Designing a minibinder against a TonB-dependent receptor plug domain-containing protein

The surface we are covering has two parts: a largely hydrophobic helix near the target's N-terminus, and a patch of loops, short helices and strands that displays arginines, tyrosines and exposed backbone. It belongs to a TonB-dependent receptor plug domain-containing protein from Gemmatimonadota, and our binder is a helical protein of 87 residues. Every structure and outcome here is a model's prediction, untested by experiment.

Here is the target: MRMNMLRMIAVMAFALAACGPAGTSAPGRGNSRLITEQEIQESPTTNLLETVQRLRPGWLTPRYHGGSRGYPAVFVGSQRYGEIDYLRNVETANVREVHFFDPVAASARFGRNVPFGVIQVIVDIGG

And here is the starting binder: SEEEKRLHKLLNVISEIVNDILNGEPVEELEKAVRKAIEKFGEEKFLKAMLKISNEFLAVATFEQHKKFFKELAEAVKELLKEVEKQ

Backbone model:
């Protein structure tokens, strides 16, 4: 039986509305794998956890991978710093941009045990 | 088992869809992802797995926006699943 795709889309749009408009980028324009310097500067938040929640809330929910569930690891540059709560300790004034890597891309790039993806923070310290 | 591996793949796909919804991905891309998942796994299994993920992510959510989102998603998916099961 053919599912009513319009009803499925309506369910998804309704769930988005419950999420609130403040955390939504312009439709069809954002890169869901990147928070740019401009987006960070335009956000009223000052710690990076709240900034990510506002701009890319989907990075902060669990992912399933290989029958397990977990959260992305947090990197600052090339160094692993911990789990998503660590973002609370990062002030946005120091952040140039933030990248998200899904589990496949994260494994390819970071090589370490990152089965649930990576949130990589690029800080503006000259390098 | 092959059945467990297939379920794990479905859960992986659905968690990616949920993440994309929360990040405001274009409706056209979300429709494509959902359509592909339903075609591959079947409508009833897709809805059951979506309900499972919604309830699980609600239980661990710390942000109020996430709690609202997963609560509403779970309720809407339950209604859709009831309609599919009547068919």

Edits always refer to the binder. We compare each mutant with the parent sequence, meaning the best design so far.

(1) We begin with p.Asn12Glu/p.Glu56Asp. Both original residues meet the target's Tyr64, Asn12 by resting against it and Glu56 through a hydrogen bond, and Glu56 also pairs with target Arg69. Predicted affinity is higher, so this becomes the parent sequence. Glu12 reaches on to target His65 and hydrogen-bonds to the Gly66 backbone, while Asp56 keeps the bond to Tyr64 but loses the salt bridge. The extra reach at 12 may explain the gain, though the edits are not separated.

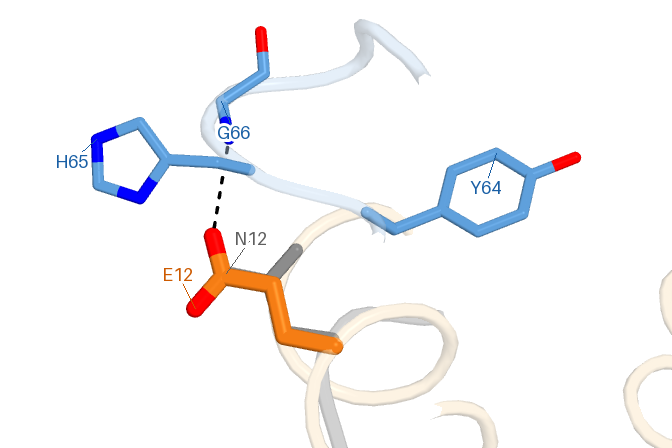
Binder edit p.Asn12Glu beside target Tyr64, His65 and Gly66, with the old side chain gray, the new one orange and target residues blue. Dashes in these pictures mark polar contacts in a single prediction; the description keeps to bonds found in a majority of the models.

(2) In p.Glu25Ala/p.Glu43Thr/p.Glu72Asp, the original glutamates hydrogen-bond to target Ser32, hydrogen-bond to Asn4 and touch Ala15, respectively. The combination is predicted to be harmless, and the parent sequence stays. None of the replacements holds a steady contact, which suggests these polar interactions contribute little.

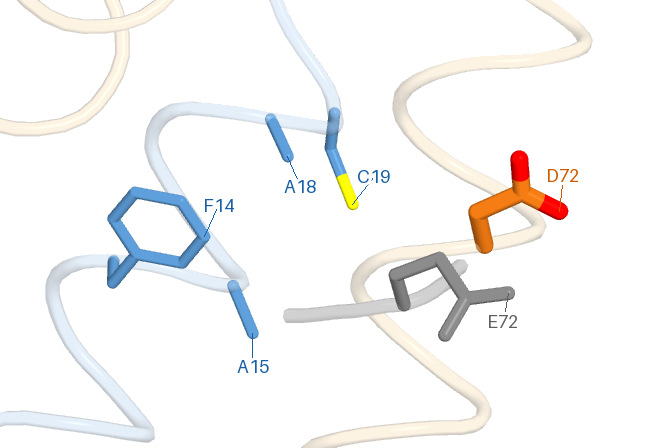
Binder edit p.Glu72Asp with target Phe14, Ala15, Ala18 and Cys19.

(3) Now consider p.Leu11Met/p.Phe70Ile. Leu11, in the binder's first helix, lies against target Tyr64, and Phe70, in the fourth, against Thr61. This mutant is predicted to bind much worse and is dropped. Met11 still meets Tyr64, but Ile70 loses the target, the binder shifts, and its Phe57 leaves target Arg69. Perhaps a short, branched side chain cannot fill the space the ring occupied.

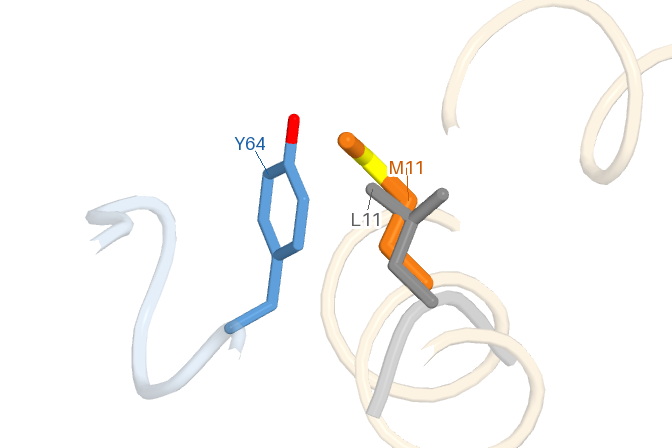
Binder edit p.Leu11Met with target Tyr64.

(4) Next comes p.His8Asn/p.Arg35Lys/p.Val60Asp. His8 rests on target Gly66 and Gly67, Arg35 on Met5, and Val60 only grazes Pro62, Arg69 and Tyr71. The mutant is predicted to bind better, and we carry all three edits forward. Asn8 mostly withdraws and Lys35 stays on Met5. Asp60 settles against Pro62, forms a salt bridge with Arg69 and makes a backbone hydrogen bond to Tyr71, while binder Asp56 now pairs with Arg69 too. Surrounding that positive charge with carboxylates is the likeliest benefit.

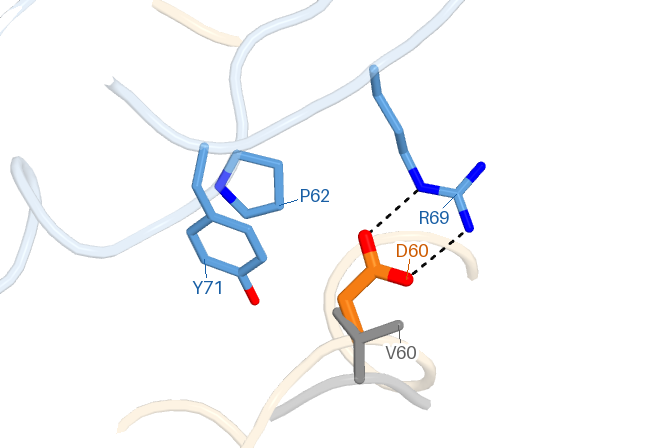
Binder edit p.Val60Asp with target Pro62, Arg69 and Tyr71.

(5) With p.Asp56Glu/p.Glu83Asp we vary the length of two acids: Asp56, which engages target Tyr64 and Arg69, and Glu83, which pairs with target Arg7. Predicted affinity is essentially unchanged, so we keep the parent sequence. Both replacements preserve those interactions, although binder Asp60 loses its bond to Tyr71. Charge seems to matter more than length here.

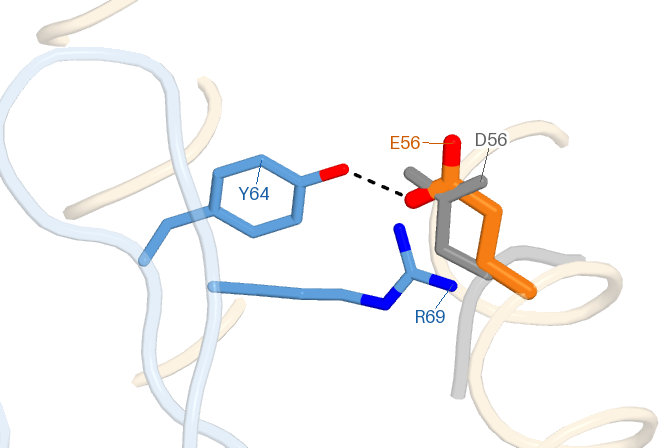
Binder edit p.Asp56Glu with target Tyr64 and Arg69.

(6) The edits p.Lys68Tyr/p.Phe69Leu face the target's N-terminal helix, where Lys68 bonds to the Ala18 backbone and Phe69 covers Ala15 and Cys19. Together they are predicted to be very harmful, and we discard them. Tyr68 finds no steady partner, and Leu69 reaches only Ala15. Nearby, binder His66 loses its hold on target Gln53 and Pro57. Removing the broad ring at 69 may unsettle this region, although the tyrosine could share the blame.

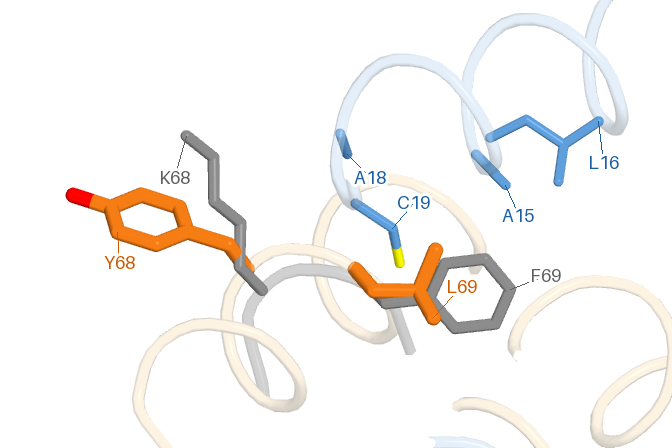
Binder edits p.Phe69Leu and p.Lys68Tyr with target Ala15, Leu16, Ala18 and Cys19.

(7) Take p.Ile21Val/p.Asn23Val/p.Gln65Lys. Ile21 touches target Met12 and Leu16, Asn23 lies by Arg56 and hydrogen-bonds to the Gly58 backbone, and Gln65 bonds to Gln53. Predicted affinity is far lower, and the parent sequence stands. Val21 retains only Leu16, Val23 only touches Gly58, and Lys65 hardly meets the target. Contacts also rearrange along the binder's first helix. Valine's side chain cannot hydrogen-bond as asparagine's does, making position 23 a plausible cause.

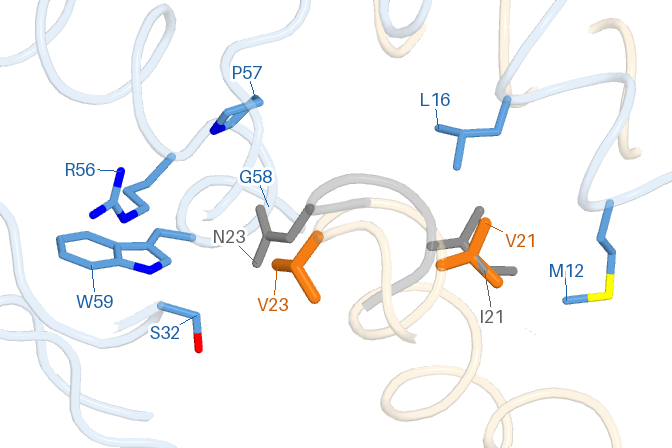
Binder edits p.Asn23Val and p.Ile21Val with target residues including Met12, Leu16, Arg56 and Gly58.

(8) We turn to p.Glu12Met/p.Glu43Asp/p.Asp56Gly. Glu12 spans target Tyr64 to Gly66, Glu43 bonds to Asn4, and Asp56 holds Tyr64 and Arg69. The mutant is predicted to bind far worse, so it is set aside. Met12 keeps only Tyr64, Asp43 brushes Met1, and Gly56 scarcely reaches Arg69. Binder Phe57 and Asp60 lose contacts as well. Since threonine at 43 was tolerated, the polar groups lost at 12 and 56 are the stronger suspects, and glycine may also loosen the helix.

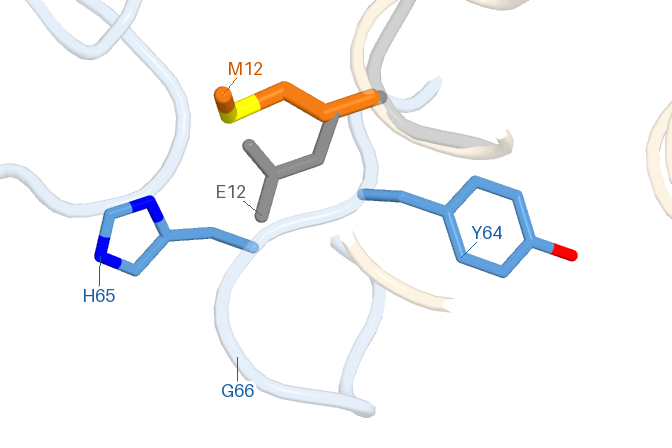
Binder edit p.Glu12Met with target Tyr64, His65 and Gly66.

(9) In p.Leu22His/p.Asp56Glu/p.Glu72Ala, the original Leu22 sits on target Gly58, Asp56 engages Tyr64 and Arg69, and Glu72 skims Phe14 and Ala18. Here predicted affinity is lower, and we do not adopt the edits. His22 adds target Thr61, Glu56 keeps its partners, and Ala72 touches Ala15, but binder Glu16 loses a salt bridge to target Arg63 and Asp60 its bond to Tyr71. Earlier changes at 56 and 72 were tolerated, so the more polar histidine may be the poor fit.

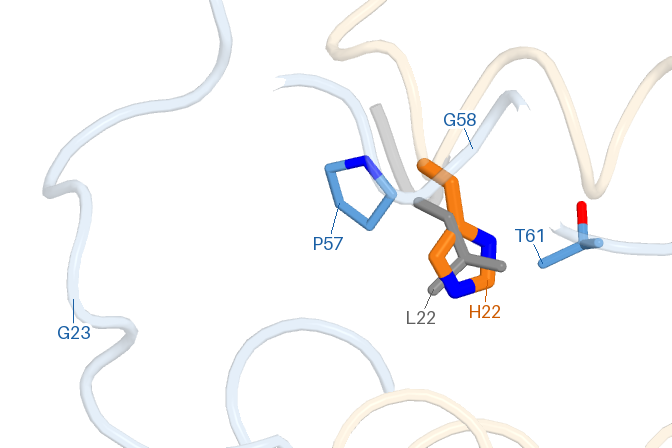
Binder edit p.Leu22His with target Gly23, Pro57, Gly58 and Thr61.

(10) Our next mutant is p.Glu31Phe/p.Val84Gln. Glu31, in the second helix, leans on target Ile9, and Val84 just reaches Asn4. The predicted effect is strongly harmful, leaving the parent sequence in place. Phe31 meets target Leu6 as well as Ile9, while Gln84 has no steady contact. Elsewhere, contacts with target Pro62, Arg63 and Arg69 are lost. The local changes do not readily explain this result.

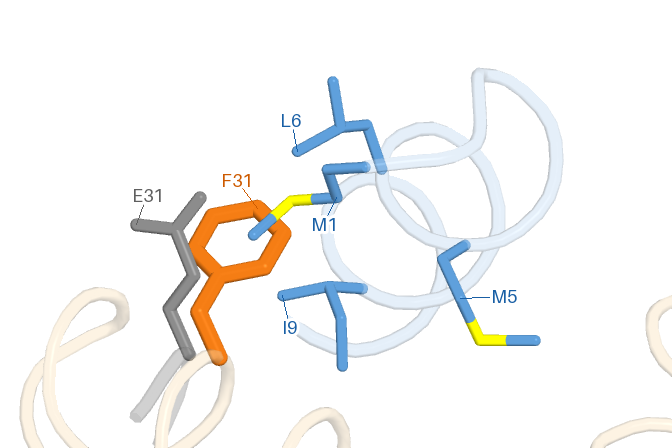
Binder edit p.Glu31Phe with target Met1, Met5, Leu6 and Ile9.

(11) For p.Asp56Gln/p.Ala61Tyr, recall that Asp56 holds target Tyr64 and Arg69. Ala61, in a binder loop, lightly touches target Tyr71. Predicted affinity is much lower, and we reject the pair. Gln56 still bonds to Tyr64 but cannot form a salt bridge. Tyr61 lies against Tyr71, yet binder Asp60 loses Tyr71 and Pro62, and Phe57 leaves Arg69. The missing charge, crowding by the new ring, or both could be responsible.

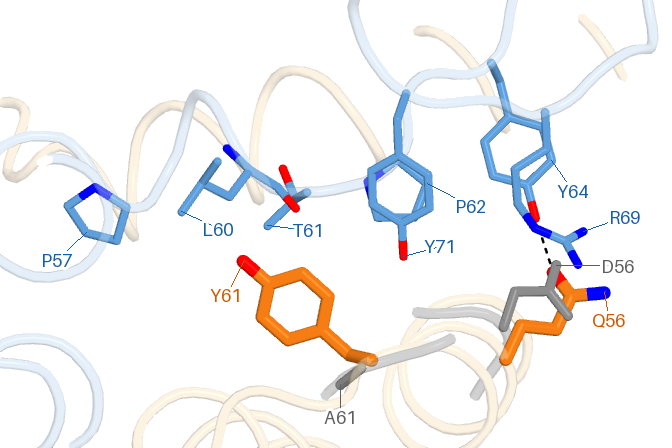
Binder edits p.Ala61Tyr and p.Asp56Gln with target residues including Pro62, Tyr64, Arg69 and Tyr71.

(12) Then we have p.Ser15Trp/p.Glu83Asn. Ser15 hydrogen-bonds to the backbone of target Tyr64, and Glu83 pairs with Arg7. This mutant is predicted to bind far worse and goes no further. It has no reliably modelled position on the target, so we cannot read its contacts. Tryptophan probably cannot fit where serine approaches the backbone so closely, though the lost charge at 83 may contribute.

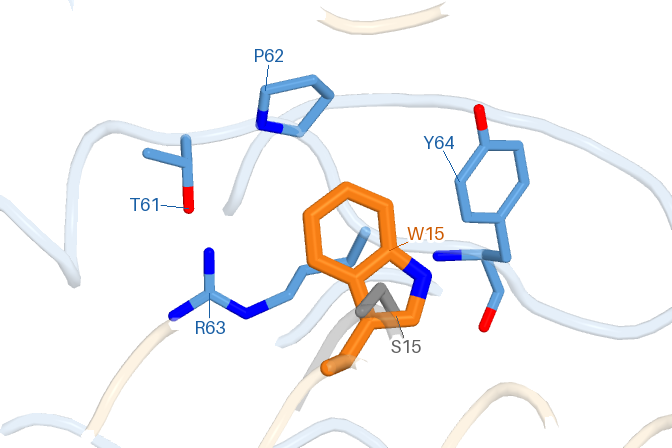
Binder edit p.Ser15Trp with target Thr61, Pro62, Arg63 and Tyr64.

(13) With p.Glu43Ala/p.Lys68Thr, we replace residues that hydrogen-bond to target Asn4 and the Ala18 backbone. Predicted affinity is about the same, and the parent sequence is retained. Neither new residue keeps a steady contact, so both bonds appear dispensable. That points toward the lost Phe69 ring in mutant 6, without clearing Tyr68.

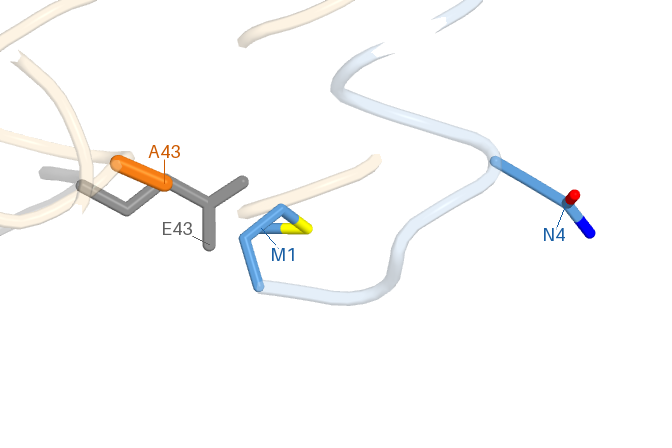
Binder edit p.Glu43Ala with target Met1 and Asn4.

(14) Consider p.Leu11Phe/p.Glu72Thr/p.Ala76Glu. Leu11 rests on target Tyr64, Glu72 grazes Phe14 and Ala18, and Ala76 touches Val11. These edits are predicted to be harmless but bring no gain, and we leave them behind. Phe11 keeps Tyr64, Thr72 nestles against Phe14, Ala15 and Ala18, and Glu76 adds Phe14. More contact with this helix is apparently not enough. Tolerance at 11 also makes Ile70 the likelier problem in mutant 3.

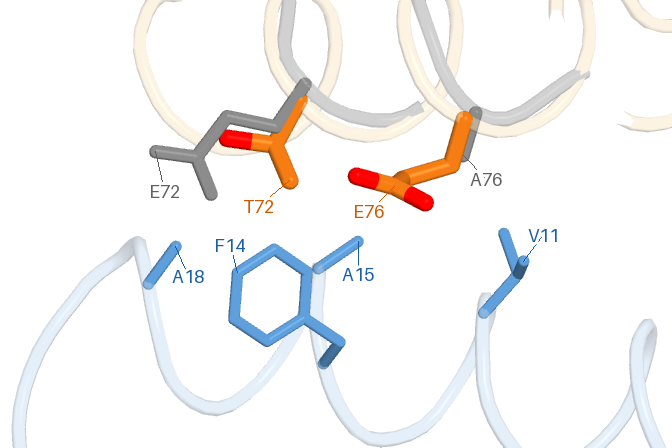
Binder edits p.Glu72Thr and p.Ala76Glu with target Val11, Phe14, Ala15 and Ala18.

(15) Both edits in p.Asn19Gly/p.Ile21Ala fall in the first helix. Asn19 touches target Gly58 and hydrogen-bonds to Thr61 and Arg63, while Ile21 meets Met12 and Leu16. The pair is predicted to be helpful and gives us a new parent sequence. Gly19 and Ala21 only graze their old partners, and hydrogen bonds to target Ser32 and Gln53 disappear. Binder Glu16 now lies against target Arg63, though near the like-charged Asp102, and binder Ile38 meets Met5. Smaller side chains may let the helix settle more comfortably, but the contacts alone do not explain the gain.

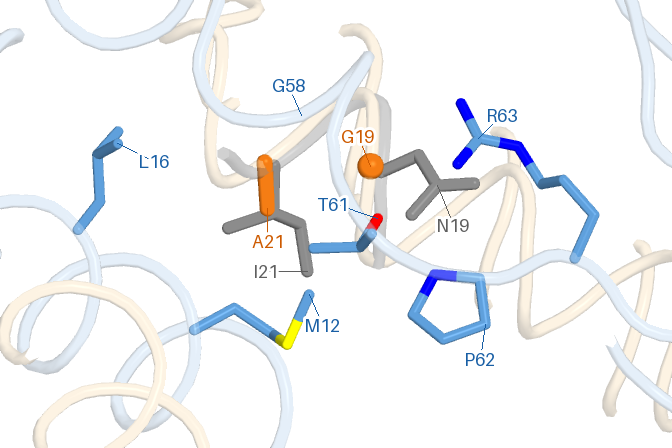
Binder edits p.Asn19Gly and p.Ile21Ala with target Met12, Leu16, Gly58, Thr61, Pro62 and Arg63.

(16) In the third helix, p.Glu43Asp/p.Phe46Ile replaces the glutamate bonded to target Asn4 and the ring resting on Met8. The mutant is predicted to bind about equally well, so the parent sequence remains. Asp43 skims Met8 and Met12, Ile46 moves to Met12, and binder Asn8 gains a bond to the target's Gly67 backbone. Flexible methionines may accommodate different hydrophobic shapes.

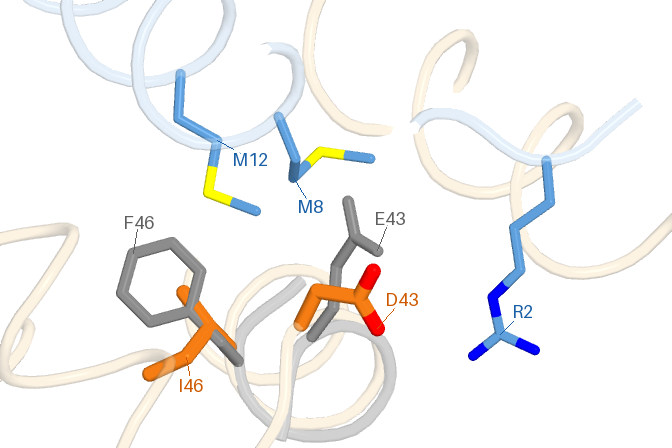
Binder edits p.Glu43Asp and p.Phe46Ile with target Arg2, Met8 and Met12, the old binder overlaid on the new pose.

(17) In p.Val34Ala/p.Glu72Gln, the original Val34 touches target Ile9, and Glu72 brushes Phe14 and Ala18. The predicted effect is neutral, and we keep the parent sequence. Neither replacement holds a steady contact, while binder Gln65 and His66 regain hydrogen bonds to target Gln53. Either the losses are minor or those bonds offset them.

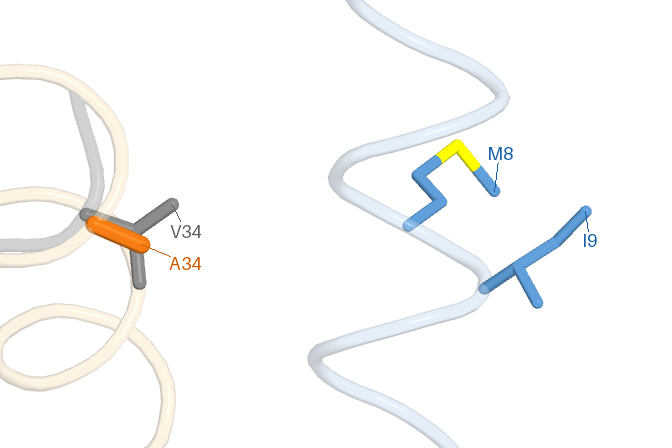
Binder edit p.Val34Ala with target Met8 and Ile9.

Our best design is therefore mutant 15, which has a confidently modelled interface and is predicted to bind far better than the starting binder. It carries p.His8Asn/p.Asn12Glu/p.Asn19Gly/p.Ile21Ala/p.Arg35Lys/p.Glu56Asp/p.Val60Asp.

Its sequence is: SEEEKRLNKLLEVISEIVGDALNGEPVEELEKAVKKAIEKFGEEKFLKAMLKISNDFLADATFEQHKKFFKELAEAVKELLKEVEKQ

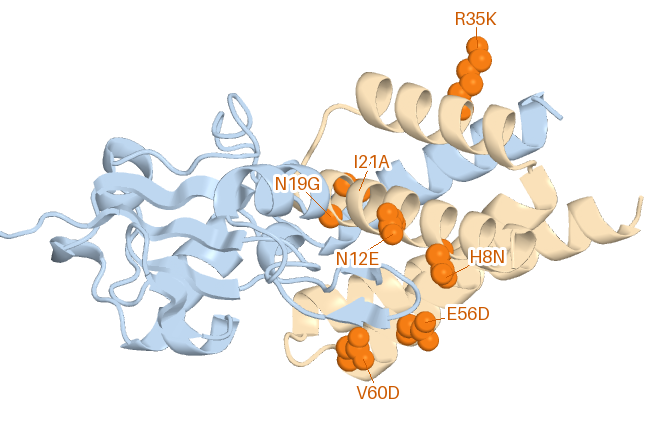
The final complex, with the target pale blue, the binder pale orange and side chains that differ from the start as orange spheres.

So what does this target want? Because the edits came in groups, any single assignment is an inference, but the predictions favor a close, polar fit along the target's Gly58 to Tyr71 stretch. That means acids at binder positions 56 and 60 for target Arg69, and Glu12, Ser15 and Asn23 to hydrogen-bond with its exposed backbone. They favor small residues at 19 and 21 together, leucine at 22, and aromatic rings at 69 and 70, facing target Ala15, Cys19 and Thr61. Binder Phe57, never edited, lies against target Pro62, Tyr64 and Arg69, and loses Arg69 in several of the poorest mutants.

The predictions leave more freedom at binder positions 25, 34, 43 and 72, and accept another hydrophobic side chain at 11 or 46. They argue against neutralizing 56, shrinking the rings at 69 and 70, or adding bulky aromatics at 15, 31 or 61, where even a new contact can come with losses elsewhere.